# Mutating a nanobody against a bacterial DUF3224 protein

The starting design is a nanobody (VHH) that lies across the strands and adjoining loops of a bacterial DUF3224 domain-containing protein.

Target: MGKSEATGTFEVRLTPAESGDGPIGTLSIDKTFQGDLQGTSVGQMLAFRTPVEGSAGYVAMERVTGTLAGRHGSFTLQHNGLMDRGAPSLAVVVVPDSGTDGLSGLTGTMEIIVSPGRHDYCFHYGLPA

Starting nanobody: QVQLQESGGGSVQAGGSLTLSCAASGYDSSFFSMGWFRQAPGKENEGVAAISPENGRTTYADSVKGRFTISRDNAKDTVYLRMNSLKPEDTAIYYCASGLFFTMSSASYDYWGQGTQVTVSS

The two are predicted to dock like this:
Amino acid sequence: MGKSEATGTFEVRLTPAESGDGPIGTLSIDKTFQGDLQGTSVGQMLAFRTPVEGSAGYVAMERVTGTLAGRHGSFTLQHNGLMDRGAPSLAVVVVPDSGTDGLSGLTGTMEIIVSPGRHDYCFHYGLPA
Amino acid sequence: QVQLQESGGGSVQAGGSLTLSCAASGYDSSFFSMGWFRQAPGKENEGVAAISPENGRTTYADSVKGRFTISRDNAKDTVYLRMNSLKPEDTAIYYCASGLFFTMSSASYDYWGQGTQVTVSS
């Protein structure tokens, strides 16, 4: 029943906070989405690096404004990402009831596939009729 | 706009040396890990070396240990890859990358250069 799928690419800019003094990094997120989802997002990330190569973690929230399936609105994505000595795990989900306007009732999960110079997404979503 | 620009590629005989440079602009590169990746014809992208923004810790692929050295100059927003004792199997397009985490996994790097060709003749 995974009926709706949006694919495309995005560009991302991560900007460290000027006054980040503690061991947990704070960054802003700015993205531009192209493809089936067209729009921009702004958000914030908390990240923690370890001295062990390939072990780290982050959480983030980003607010997307754009057009999906001909419907314009906004919604929020929540990220939970870990890397365990090179083994990644990532969950990117739509915050329940965060959709507005044409995207009211949006649900879904997003996969992110990174290759050199390219971020691909696959967004598995649901919209009410 | 975030940019990474590689330079220093070229052709060299086996046993020779090259130093690659990667100039970063449009962001505070000193906050990020920097890495070098390479892709040979018909092969997958592989991590070559990475350097952490914290304490300058480095890691290398087994195939290049003892021959290649990664370093960074934060005042110049530049990362370097000094390649000594080059072999024909080092022939590849070399990419500079920048990401939040210290890793050899390309999946964790958000910013990428356009690449520079290194060709090593036997």

Numbering runs sequentially along each chain, without an antibody numbering scheme. The binder's CDR3 supplies most of the interface, reaching from target V12 and L14 to A47, Y58 and the E53 loop. CDR1 sits by target R13 and P16, CDR2 by R49, and the framework by P116. All structures and binding effects here come from computation rather than measurement. Each variant is made from the running best and compared with it.

## F31→L and Y111→F

Binder F31, in CDR1, rests on target P16, and its backbone hydrogen-bonds to R49. Binder Y111, in CDR3, lies against target R13 and hydrogen-bonds to the L14 backbone. The predicted effect on binding is a large reduction, and both mutations are dropped. No reliable pose emerges. Losing the ring at 31, the hydroxyl at 111 or both could be responsible.

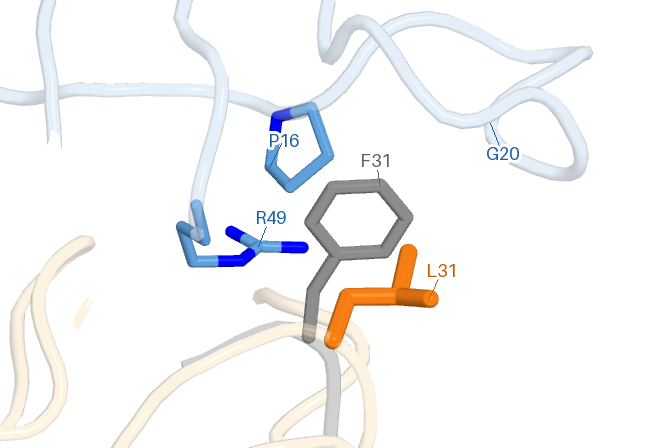
F31→L near target P16, G20 and R49, with the old side chain gray, the new one orange and target residues blue. Here and below, any dashes link polar atoms that lie close in one sampled model; the text follows the consensus of the predictions, so the two can differ.

## F102→Y

In CDR3, F102 contacts target E53 and pairs backbone to backbone with G54. Predicted affinity turns out higher, making this the running best. Tyrosine keeps both interactions and adds target V52, while binder T103 gains a hydrogen bond to target E53. A ring with a polar tip probably suits this partly charged loop.

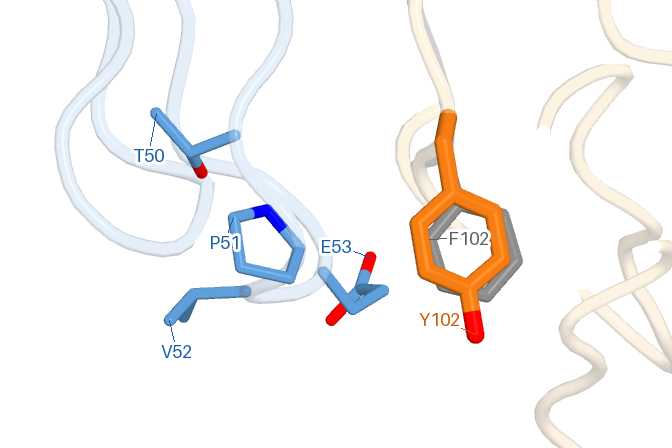
F102→Y beside target T50, P51, V52 and E53.

## T59→N

T59, in CDR2, leans on target E53. The mutation is expected to lower affinity, so threonine stays. Asparagine only grazes E53, suggesting that the branched threonine fits more snugly.

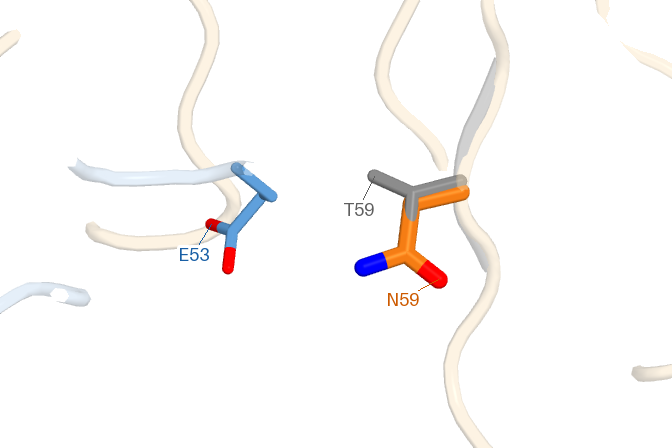
T59→N beside target E53.

## A107→L and D110→Q

In CDR3, A107 just reaches target V114, while D110 contacts target V12 and hydrogen-bonds to H119. Modelled affinity improves, and both mutations are carried forward. L107 settles against target P88 and V114. Q110 spans target V12 and L14, with its backbone bonding to H119. Fuller packing and the removal of a charge near hydrophobic residues are both plausible reasons, but neither mutation is tested alone.

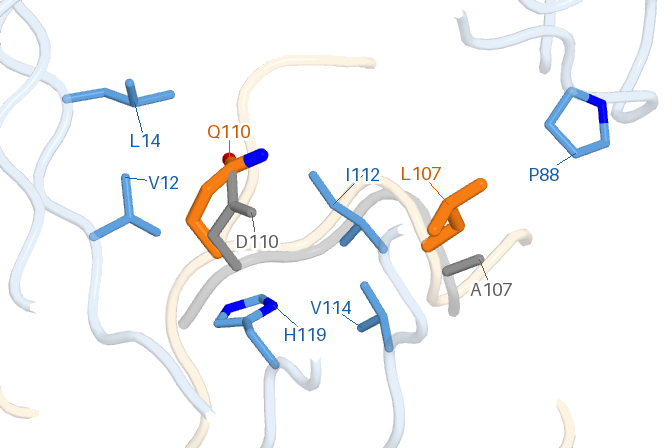
D110→Q and A107→L among target V12, L14, P88, V114 and H119.

## S105→N

S105, in CDR3, sits against target M83. The mutation should make little difference to predicted binding, and the running best is unchanged. Asparagine keeps M83 and hydrogen-bonds to the target's G86 backbone. That bond may only repay the cost of displacing water.

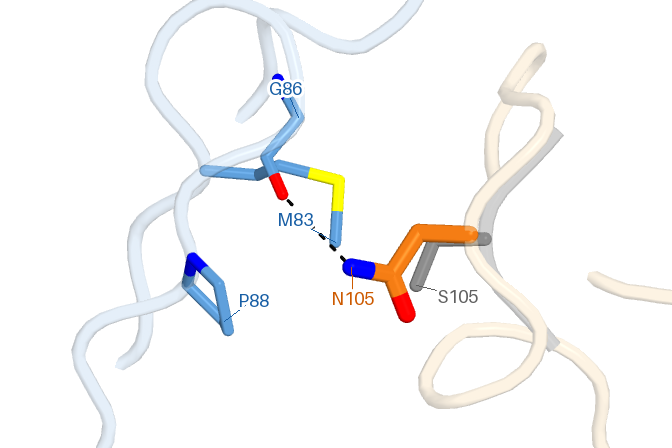
S105→N near target M83, G86 and P88.

## Y27→N

Y27, in CDR1, only brushes target R13. Predicted binding strength shrinks sharply, so tyrosine stays. Asparagine finds no lasting contact, and binder G26 loses its backbone hydrogen bond to target R13. The ring may support the shape of CDR1, which would explain such a cost at a marginal contact.

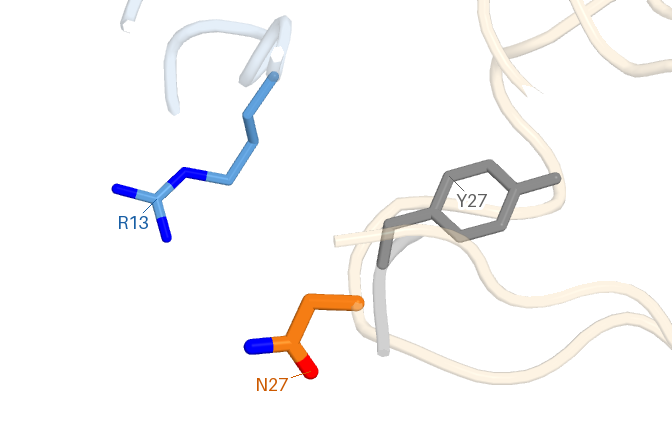
Y27→N beside target R13.

## F101→G

F101, in CDR3, nestles among target A47, R49, A56 and Y58. The computed effect is a steep reduction in binding, and the variant is set aside. Its placement on the target becomes uncertain. Glycine presumably leaves this largely hydrophobic patch uncovered and may also loosen the loop.

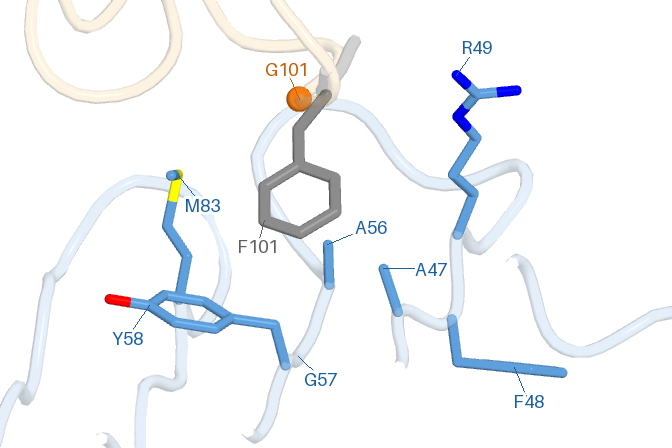
F101→G, laid onto the earlier design's pose, near target A47, R49, A56 and Y58.

## S108→G

S108, in CDR3, makes glancing contact with target M83. Predicted affinity comes out higher, and G108 joins the running best. The M83 contact remains marginal, while binder Y102 now reaches target P51. Glycine may let the loop settle differently, though the local contacts do not explain the gain.

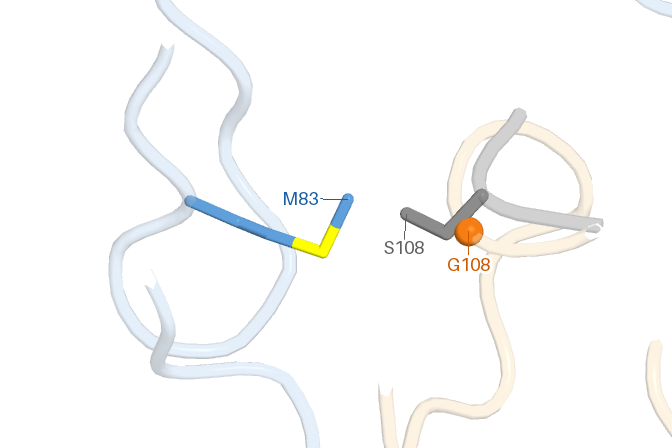
S108→G beside target M83.

## S30→D

S30, in CDR1, has no consistent partner on the target. The mutation is expected to leave affinity about intact and is not kept. Aspartate finds no partner either, so its charge probably faces solvent.

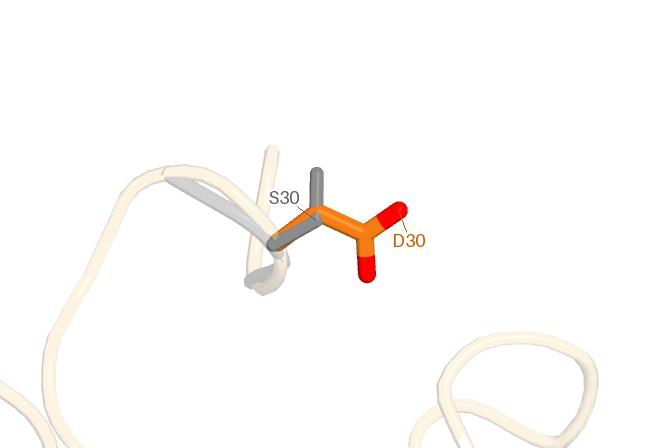
S30→D, with no target residue close enough to draw.

## E54→D

E54, in CDR2, forms a salt bridge with target R49. Modelled affinity holds steady, and glutamate stays. Aspartate keeps the bridge, so either length of acidic side chain seems to serve.

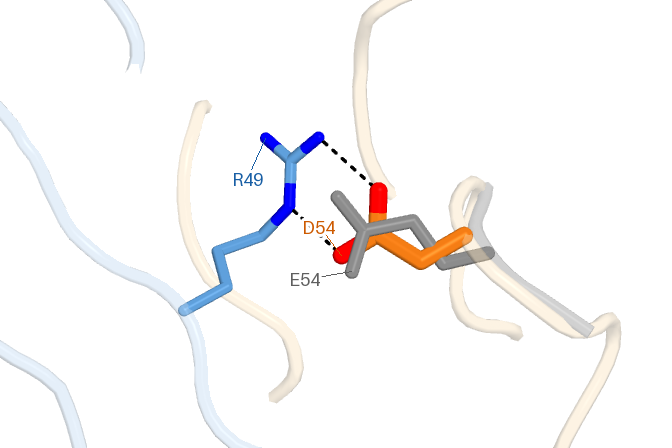
E54→D beside target R49.

## L107→F and Y111→I

Binder L107 contacts target P88 and V114, while binder Y111 engages target R13 and the L14 backbone. Together the mutations should make predicted binding much weaker, and neither is kept. F107 trades target V114 for M83 and L90. I111 loses hold of the target, and binder G26 loses its bond to target R13. The missing tyrosine is a likely cause, but the bulkier ring at 107 may contribute.

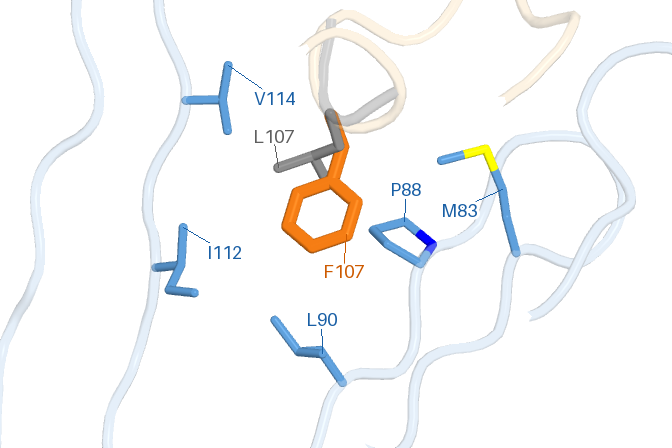
L107→F among target M83, P88, L90 and V114.

## P53→A

P53, in CDR2, now only skims target R49. Computed binding strength grows, and this becomes the running best. Alanine touches R49 just as lightly, while binder L100 shifts its contact from target A47 to R49. Removing proline may relax CDR2, but the contacts offer no clear explanation.

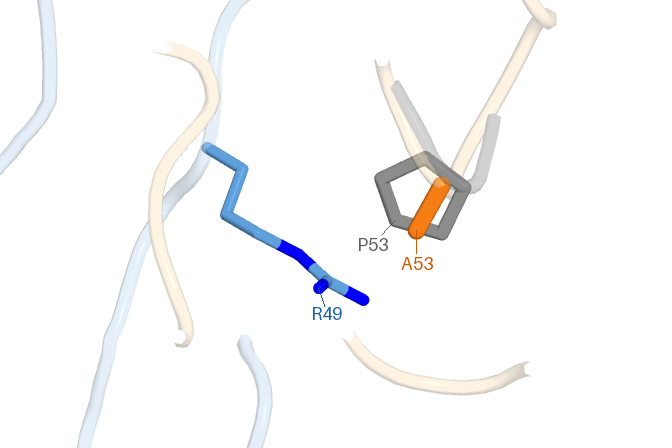
P53→A beside target R49.

## F32→R and Y111→R

F32, in CDR1, covers target L14 and P16, and binder Y111 again engages target R13 and L14. The predicted effect is a large reduction in binding, so both aromatics stay. R32 hydrogen-bonds to the target's L14 backbone but gives up P16. R111 bonds to the target's V12 backbone in place of tyrosine's contacts, and binder G26 again loses target R13. Positive charges probably suit neither the hydrophobic patch nor the neighbourhood of R13, though their effects cannot be separated.

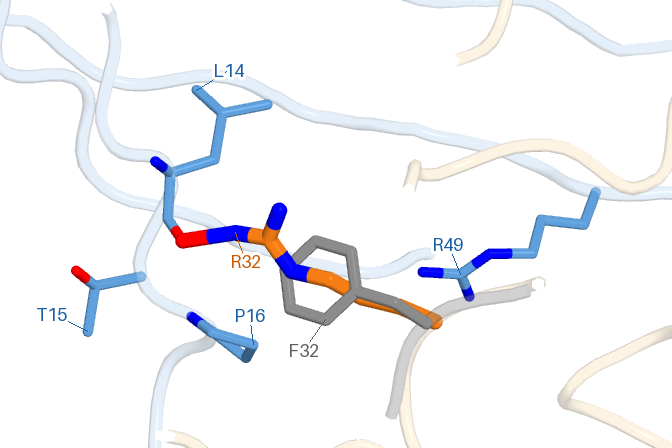
F32→R near target L14, T15, P16 and R49.

## S105→N with G108 and A53 in place

Binder S105 still rests against target M83. Predicted affinity turns out essentially unchanged, and the running best stands. Asparagine again bonds to the target's G86 backbone, and binder S106 picks up target V114. Extra contacts apparently need not bring a net gain.

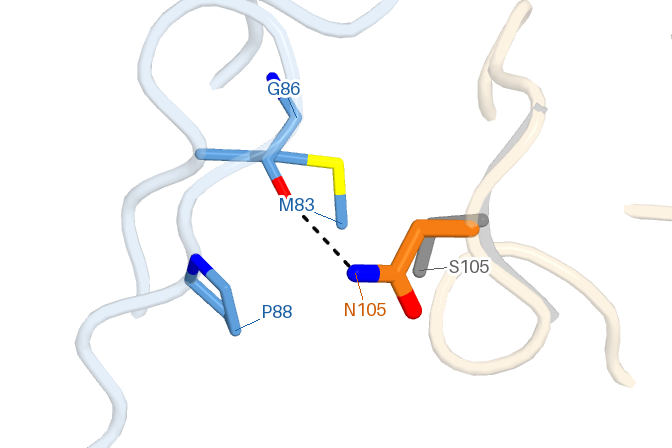
S105→N with target M83, G86 and P88.

## L100→Y and S105→N

L100, in CDR3, touches target L14, L27 and R49, and its backbone hydrogen-bonds to R49. Binder S105 contacts target M83. The pair is expected to raise affinity, and both are kept. Y100 exchanges target L14 for A47, binder F101 gains target M45, and N105 bonds to target G86 as before. Because S105→N alone is neutral on this background, the gain probably comes from tyrosine covering the strands more fully, although the two could cooperate.

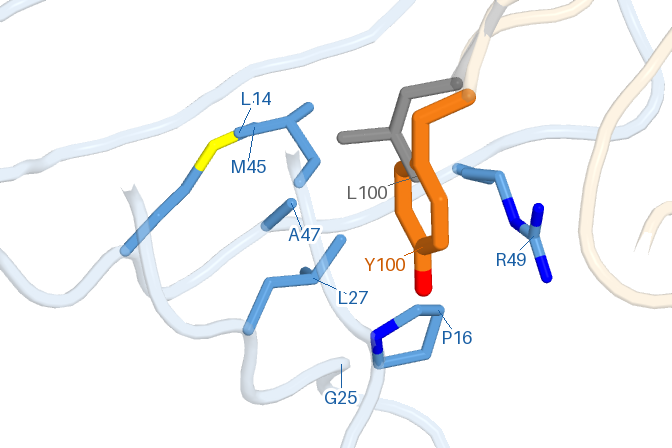
L100→Y among target L14, L27, M45, A47 and R49.

## What this target wants from a binder

The best design overall carries P53→A, L100→Y, F102→Y, S105→N, A107→L, S108→G and D110→Q. It has a confidently modelled interface and is predicted to bind far better than the start.

Final nanobody: QVQLQESGGGSVQAGGSLTLSCAASGYDSSFFSMGWFRQAPGKENEGVAAISAENGRTTYADSVKGRFTISRDNAKDTVYLRMNSLKPEDTAIYYCASGYFYTMNSLGYQYWGQGTQVTVSS

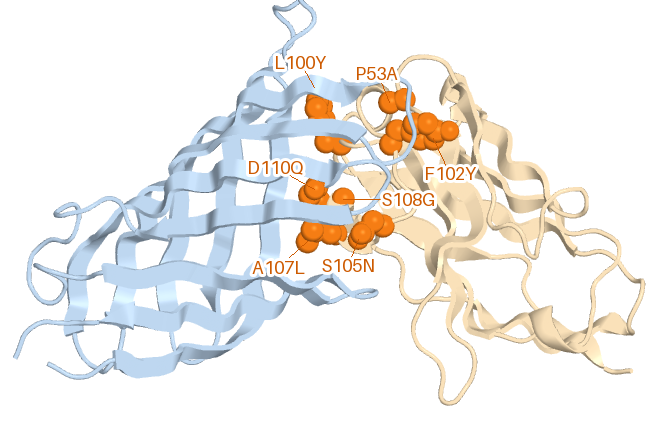
The final complex, with the target pale blue, the binder pale orange and the changed side chains as orange spheres.

The predictions favor an aromatic run in the binder's CDR3: Y100 over target L27 and A47, F101 against target A56 and Y58, and Y102 along the target's P51 to G54 loop. They also favor hydrophobic L107 by target P88 and V114, paired with neutral Q110 by target V12 and L14.

Around target R13, L14 and P16, they favor keeping binder Y27, F31, F32 and Y111, although the last three are changed only in double mutants. In CDR2, either acid at 54 serves target R49, and threonine is preferred to asparagine at 59. Small residues suit binder positions 53 and 108, while 30 and 105 tolerate the polar swaps tried.

The changes to avoid, by these predictions, are stripping the ring from binder F101 or Y27 and placing arginines at both 32 and 111. Every variant that replaces Y111 or breaks the bond from binder G26 to target R13 is also predicted to bind far worse.